Engineer: The target is the glycine cleavage system H protein of Methylorubrum extorquens. The site spans several strands, nearby loops and part of a helix, mixing acidic and nonpolar side chains.

Target sequence: MLRFTDEHEWLRLDGDVATVGITAHAAEQLGDLVFVELPKVGAKLTKGEAAAVVESVKAASDVYAPLSGEVTEVNEAAVADPASVGTDPQGGGWLYRLKLDDPSAMDELMDEAAYAAFAK

Starting nanobody: QVQLVESGGGMVQPGGSLRLSCAASGFTFSNRSIHWVRRAPGKGPEWVSTILASGRRTYYADSVKGRFTISRDNAKNTLYLQMNSLKPEDTALYYCAKNSSIVFRTVEGIDYWGQGTQVTVSS

The two are predicted to dock like this:
């Protein structure tokens, strides 16, 4: 199940663990990334808390926790090669995984059609 | 309703210092990146500095690096700009500003501006 936020994050839920990244729209706005900072594995995040940072030469963005949960995994490849995030932001460019406190909270987020309309 | 109110401007001699403040309301200040932007006489707006929501990342225009320091106090919903070693070319109307989520190191993407506070650097 794939959902989106108005802060330009995507989530893909598998069981109670969501994979989180920035949308293709956000990646286009930022341009080629040169820096990525990820949360610590084990960090407990509250919805709306700044969790990660992505930065290009021209722009930067906080990546906010889209839902509350605990960080279970981070994409070390994104830190080592930030440009890879912009190349495939909704696939291999994922940032971290979050074990959701309440997986049903995914229903509060936008689906792909709603996000496409929002991001126009 | 978003409100950004700048203060702390004034007249100062070259080499002097000023500290600008920006009081913010109408949004969750701690979750947003905030900017300083300036408009010098006869020129368009120029991005000066940005601080991200956490306060751990700061960015500066080349013209002010090493002289200016941006900071925030999330408990007081206040943004600051410490300006040291001021030069005549720093004379401008200074605004705090916010955008949605992506922070451009230009004025691009800024969606709300304060009223501004005047800084004048002259002998």
């Amino acid at each position: 199940m794939l959902r989106f936020t108005d802060e330009h994050e995507w989530l893909r839920l598998d069981g109670d663990v969501a994979t989180v990244g920035i949308t293709a729209h956000a990646a286009e706005q930022l341009g080629d990334l040169v820096f990525v900072e990820l949360p610590k594995v084990g960090a407990k995040l509250t919805k709306g808390e700044a969790a990660a940072v992505v930065e290009s030469v021209k722009a930067a963005s906080d990546v906010y926790a889209p839902l509350s949960g605990e960080v279970t995994e981070v994409n070390e490849a994104a830190v080592a090669d930030p440009a890879s995030v912009g190349t495939d932001p909704q696939g291999g460019g994922w940032l971290y995984r979050l074990k959701l406190d309440d997986p049903s909270a995914m229903d509060e987020l936008m689906d792909e059609a709603a996000y496409a309309a929002f991001a126009k | 309703q978003v409100q950004l109110v700048e203060s702390g401007g004034g007249m100062v001699q070259p080499g002097g210092s000023l500290r600008l403040s920006c009081a913010a309301s109408g949004f969750t200040f701690s979750n947003r990146s905030i900017h300083w932007v300036r408009r010098a006489p006869g020129k368009g707006p120029e991005w000066v500095s940005t601080i991200l929501a956490s306060g751990r990342r700061t960015y500066y225009a080349d013209s002010v690096k090493g002289r200016f320091t941006i900071s925030r106090d999330n408990a007081k919903n206040t943004l600051y700009l410490q300006m040291n070693s001021l030069k005549p070319e720093d004379t401008a109307l200074y605004y705090c500003a916010k955008n949605s989520s992506i922070v451009f190191r230009t004025v691009e993407g800024i969606d709300y501006w304060g009223q501004g506070t005047q800084v004048t650097v002259s002998s």

Analyst: Every structure and binding effect here is a computed prediction, plausible perhaps, but not a measurement. Numbering is sequential along each chain, not by an antibody scheme.

Engineer: What does L52H+R105M do? The binder's L52, in CDR2, lies against target V53 and D62. R105, in CDR3, forms a salt bridge with target E55 and hydrogen bonds to the backbone of V57 and K58.

Analyst: This mutant scores below the start and cannot be placed reliably on the target. Either substitution could be responsible.

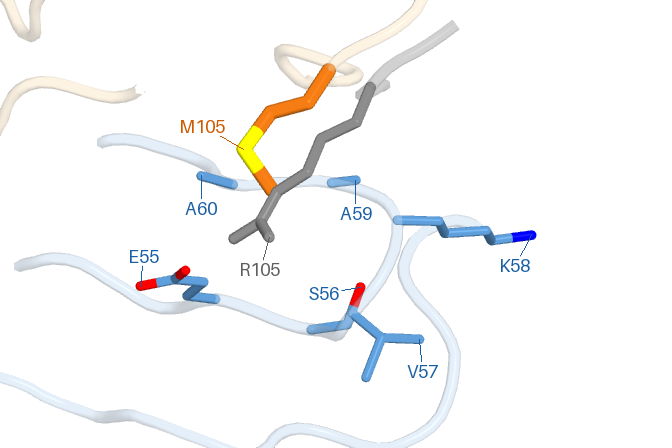
R105M near target E55, V57 and K58, with the old side chain gray, the new one orange and target residues blue. Here and below, any dashes link polar atoms that lie close in one sampled model; a bond that most other predictions lack is treated as absent in the text.

Engineer: And N31D+L52Q? Besides L52, it changes N31 in CDR1, whose backbone hydrogen-bonds to target Y64.

Analyst: The predicted effect is strongly negative, with no dependable binding geometry. Glutamine may suit target V53 poorly, or aspartate may be unwelcome on an acidic surface.

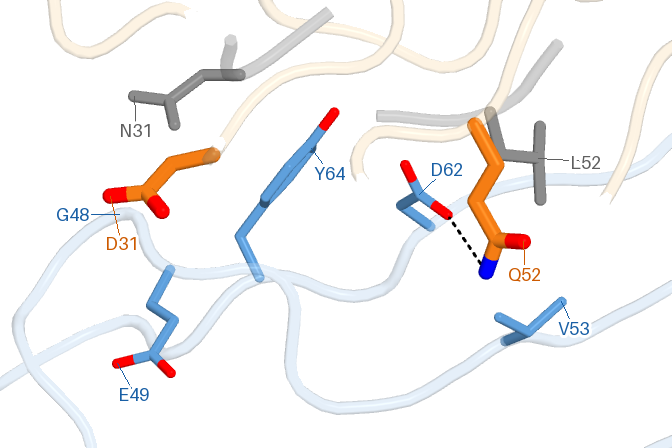
N31D+L52Q beside target E49, V53, D62 and Y64.

Engineer: L52Y+F104K replaces that leucine along with F104, which rests on target Q29 and A59. How does it fare?

Analyst: It scores far below the start, again without a trustworthy pose. Tyrosine may be too bulky, and lysine gives up aromatic packing, but their effects cannot be separated.

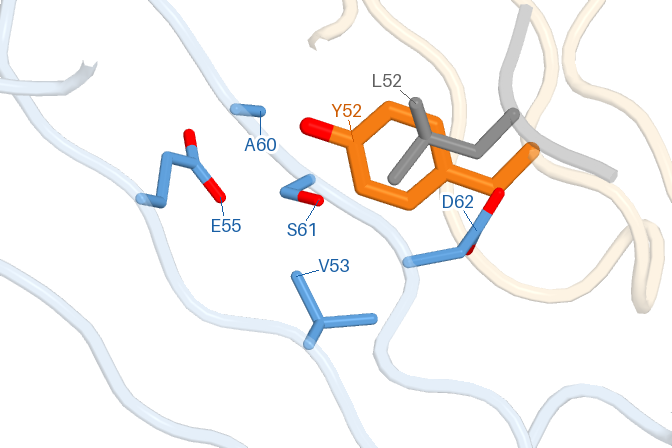
L52Y among target V53, A60 and D62.

Engineer: What about R105F+T106S? R105 has that salt bridge to target E55, while T106 makes no lasting contact.

Analyst: It is predicted to boost binding and becomes the best design so far. F105 keeps the backbone bond to target K58 and lies across V57, K58, A59 and A60. That broad packing plausibly outweighs losing both the salt bridge and the backbone bond from binder S101 to target S61, though T106S may contribute.

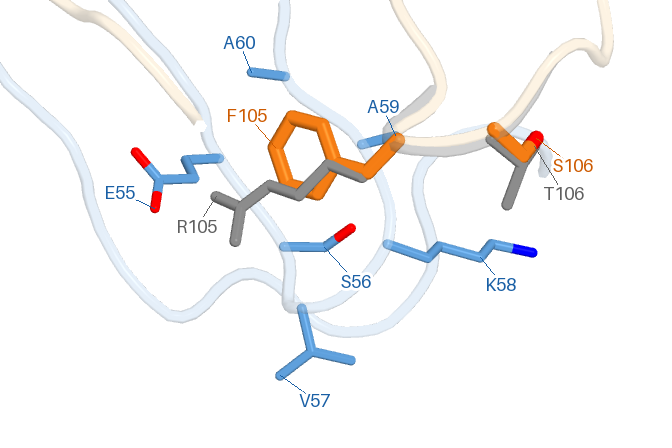
R105F+T106S by the target stretch from E55 to A60.

Engineer: From there, F104Q+F105D changes the rings lying on target Q29 and V57 through A60. What happens?

Analyst: The predicted effect is large and negative, and the binder's placement becomes uncertain. Polar replacements probably cannot cover that surface as the rings do.

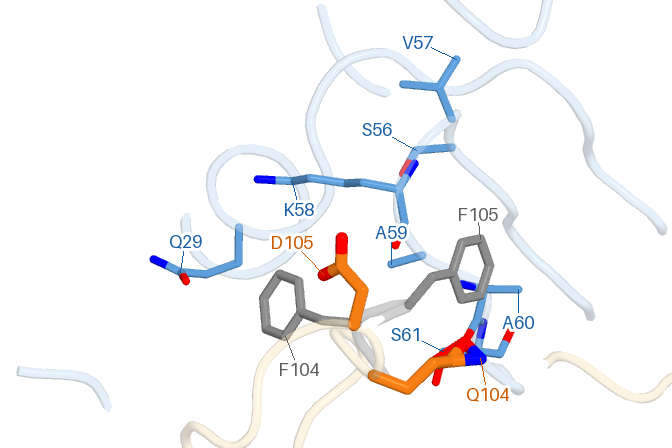
F104Q+F105D near target Q29 and V57 through A60.

Engineer: How about S54Q in CDR2, where serine only grazes target D62?

Analyst: It scores above the best design so far and is carried forward. Q54 finds no stable partner, but binder R56 gains hydrogen bonds to the backbone of target A50 and A51, plus packing on V53. The benefit looks indirect, perhaps a shift in how CDR2 sits.

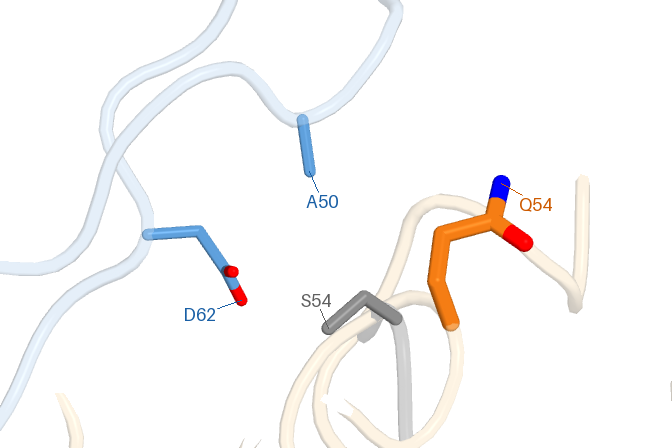
S54Q with target A50 and D62.

Engineer: Consider N31E+S33A+S100R. Here N31 hydrogen-bonds to target Y64 and the G48 backbone, S33 brushes target D62 and Y64, and S100 hardly reaches target E7.

Analyst: The predicted effect is positive, and all three substitutions are kept. E31 retains the bond to target Y64, packs against E49 and hydrogen-bonds to the A50 backbone. A33 and R100 make only glancing contact. Binder R32 gains packing on target Y64, while R56 loses its salt bridge to target E37 and its packing on V53. Glutamate's longer reach may help, but its contribution is not isolated.

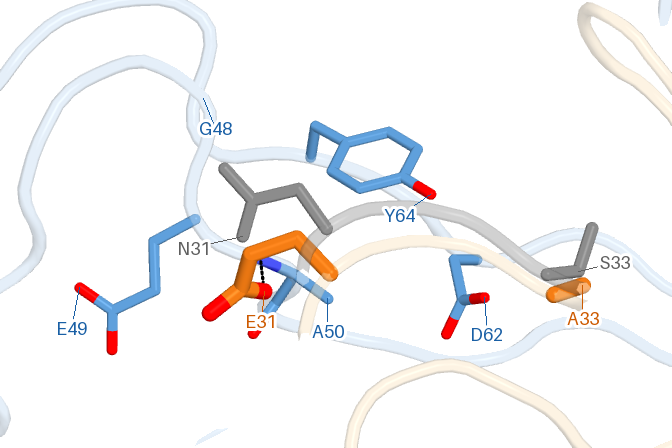
N31E+S33A near target E49, A50, D62 and Y64.

Engineer: What if E31Y replaces that glutamate, which touches target E49, A50 and Y64?

Analyst: It is predicted to diminish binding. Y31 lies against target G48 and E49 and keeps the Y64 bond, but loses the one to A50. Binder R56 also loses its bonds to target A50 and A51, and R32 its packing on target Y64. The ring apparently cannot compensate for that network.

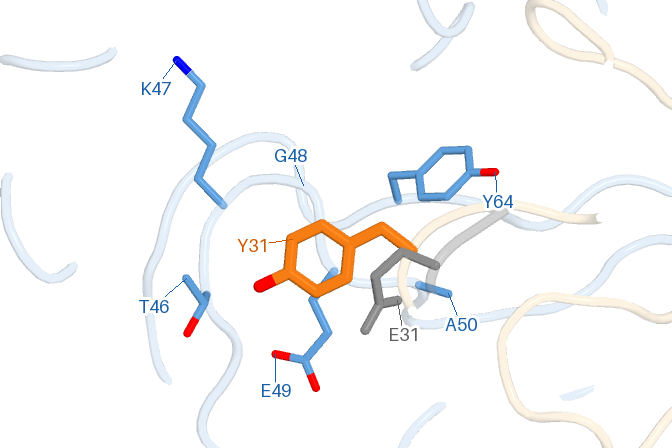
E31Y beside target G48, E49, A50 and Y64.

Engineer: And E31V+R57W+V103E? E31 has those same contacts, R57 rests on target F35 and V53 and pairs with E55, and V103 bonds backbone to backbone with target A60.

Analyst: This scores below the best design so far. V31 keeps only the bond to target Y64. W57 still covers target F35 and V53 and hydrogen-bonds to E37, and E103 keeps its backbone bond. Binder R56 leaves target A50 and A51 for E37, while Q54 bonds to target A50. Losing the E55 salt bridge or the network around binder E31 could explain it.

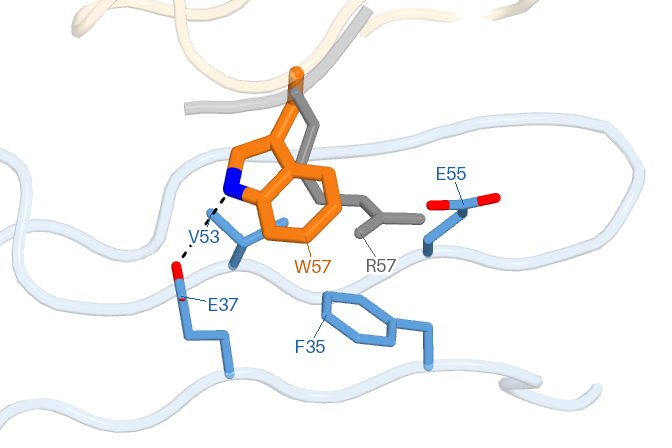
R57W among target F35, E37, V53 and E55.

Engineer: E31Y+V107T changes the glutamate at target E49, A50 and Y64, plus a CDR3 valine with no persistent contact. What is predicted?

Analyst: A negative effect. Y31 meets target G48 and E49 without bonding to A50 or Y64, and T107 finds no partner. Binder R56 again trades its backbone bonds for target E37. The resemblance to E31Y alone suggests the same cause.

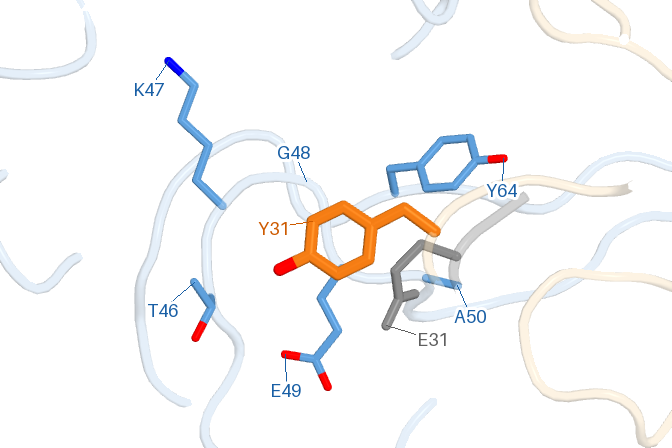
E31Y near target G48, E49, A50 and Y64.

Engineer: What about E31Y+A33S+Q54S? Alongside E31, it changes A33, which skims target D62, and Q54, now just touching target E49 and A50.

Analyst: It is predicted to diminish binding sharply. S33 gains a hydrogen bond to target D62, but the contacts lost with E31Y alone are lost again. The larger drop suggests that restoring one or both serines costs something too.

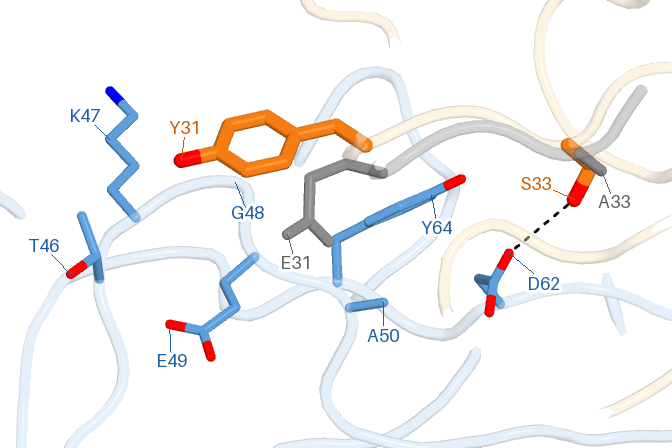
E31Y+A33S with target E49, A50, D62 and Y64.

Engineer: How does R57D do, replacing the arginine on target F35, V53 and E55?

Analyst: The predicted effect is negative. D57 still touches target V53, but loses F35 and the salt bridge and sits near E37, where like charges probably repel. Binder E31 also slips from target E49 and A50 toward G48.

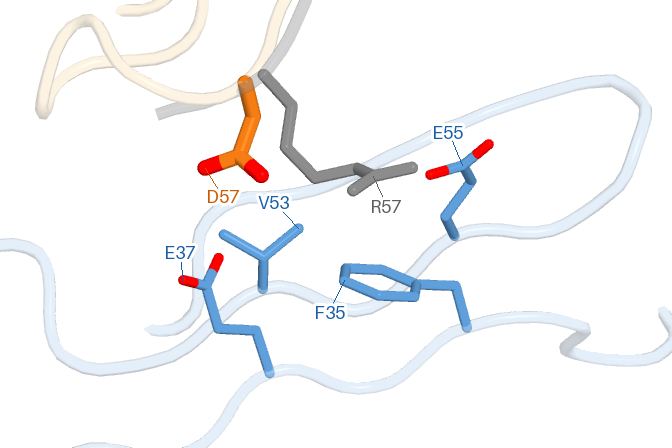
R57D beside target F35, E37, V53 and E55.

Engineer: And F104R+F105I, at the phenylalanines covering target Q29 and V57 through A60?

Analyst: It scores far below the best design so far. R104 loses the packing and brings positive charge near target K58. I105 keeps the backbone bond but covers only target K58 and A59. Repulsion and reduced coverage may both matter.

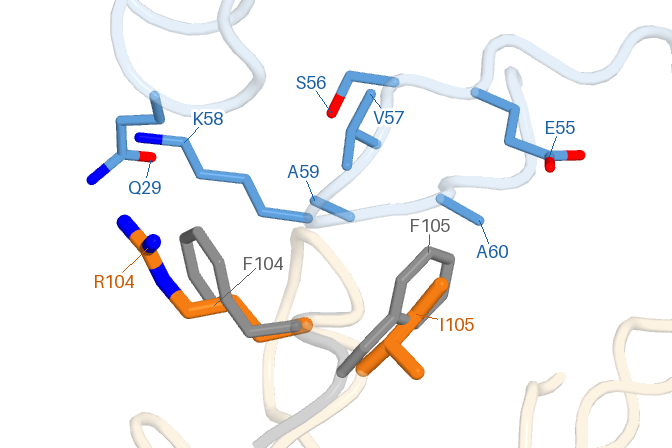
F104R+F105I near target Q29, K58 and A59.

Engineer: What does L52N do alone? The leucine now sits against target V53 and A60.

Analyst: It is predicted to diminish binding greatly. N52 hydrogen-bonds to target D62 but gives up that packing, and binder E31 and R56 lose their bonds to target A50. A polar bond seems a poor exchange for leucine's nonpolar fit.

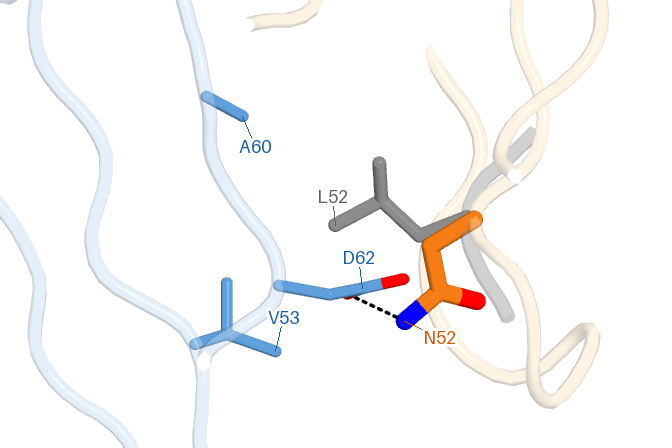
L52N with target V53, A60 and D62.

Engineer: And F105S, where the ring spans target V57 through A60?

Analyst: The predicted effect is strongly negative. S105 hydrogen-bonds to the target K58 backbone, but the packing disappears, as does the bond from binder V103 to target A60. The ring probably helps hold CDR3 in register.

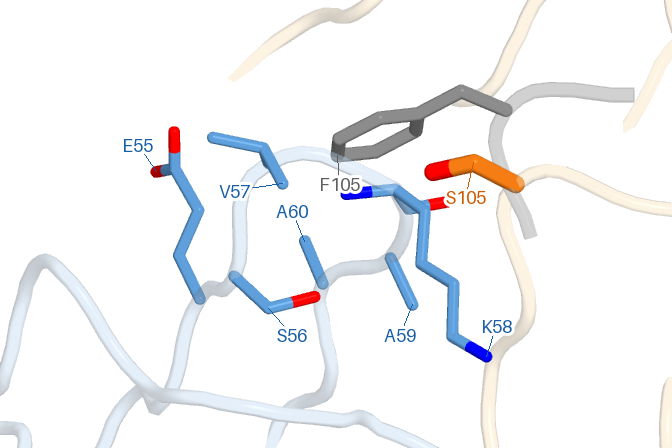
F105S along target V57 through A60.

Engineer: What of L52A+Y59I+S101F? L52 contacts target V53 and A60, Y59 lies on target E55 and A60 and hydrogen-bonds to E55, and S101 grazes target E7 and H8.

Analyst: This mutant scores far below the best design so far, with no reliable pose to explain why. Reduced CDR2 packing or crowding by F101 are both possible.

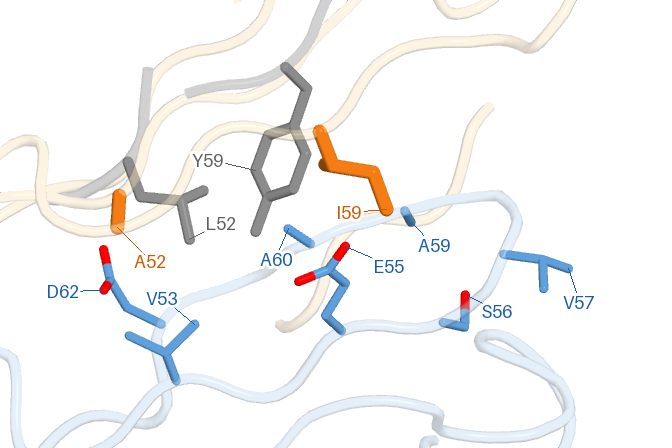
L52A+Y59I near target V53, E55 and A60.

Engineer: Which design comes out best overall?

Analyst: The one carrying N31E+S33A+S54Q+S100R+R105F+T106S. It scores far above the start, and its interface is predicted with confidence.

Final sequence: QVQLVESGGGMVQPGGSLRLSCAASGFTFSERAIHWVRRAPGKGPEWVSTILAQGRRTYYADSVKGRFTISRDNAKNTLYLQMNSLKPEDTALYYCAKNRSIVFFSVEGIDYWGQGTQVTVSS

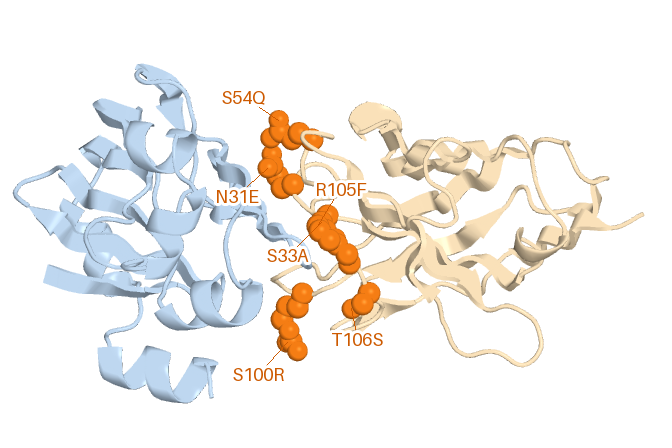
The whole final complex, with the target pale blue, the binder pale orange and side chains that differ from the start as orange spheres.

Engineer: So what does this target want from a binder?

Analyst: The predictions favor nonpolar packing supported by backbone hydrogen bonds. In CDR3, that means a broad ring at F105 over target V57 through A60, with I102 and F104 against the target helix and the V103 backbone paired with target A60.

In CDR2, they favor leucine at 52 against target V53 and A60, and a long, positive side chain at 57 reaching target F35 and E55. Binder Y59 also bonds to target E55, and R56 to the target backbone at A50 and A51. In CDR1, glutamate is preferred to tyrosine at 31, while R32 pairs with target E7.

They disfavor replacing binder L52, putting small polar residues at 105, and placing like charges beside target E37 or, less certainly, K58. At binder positions 52 and 105, a new hydrogen bond does not make up for lost packing.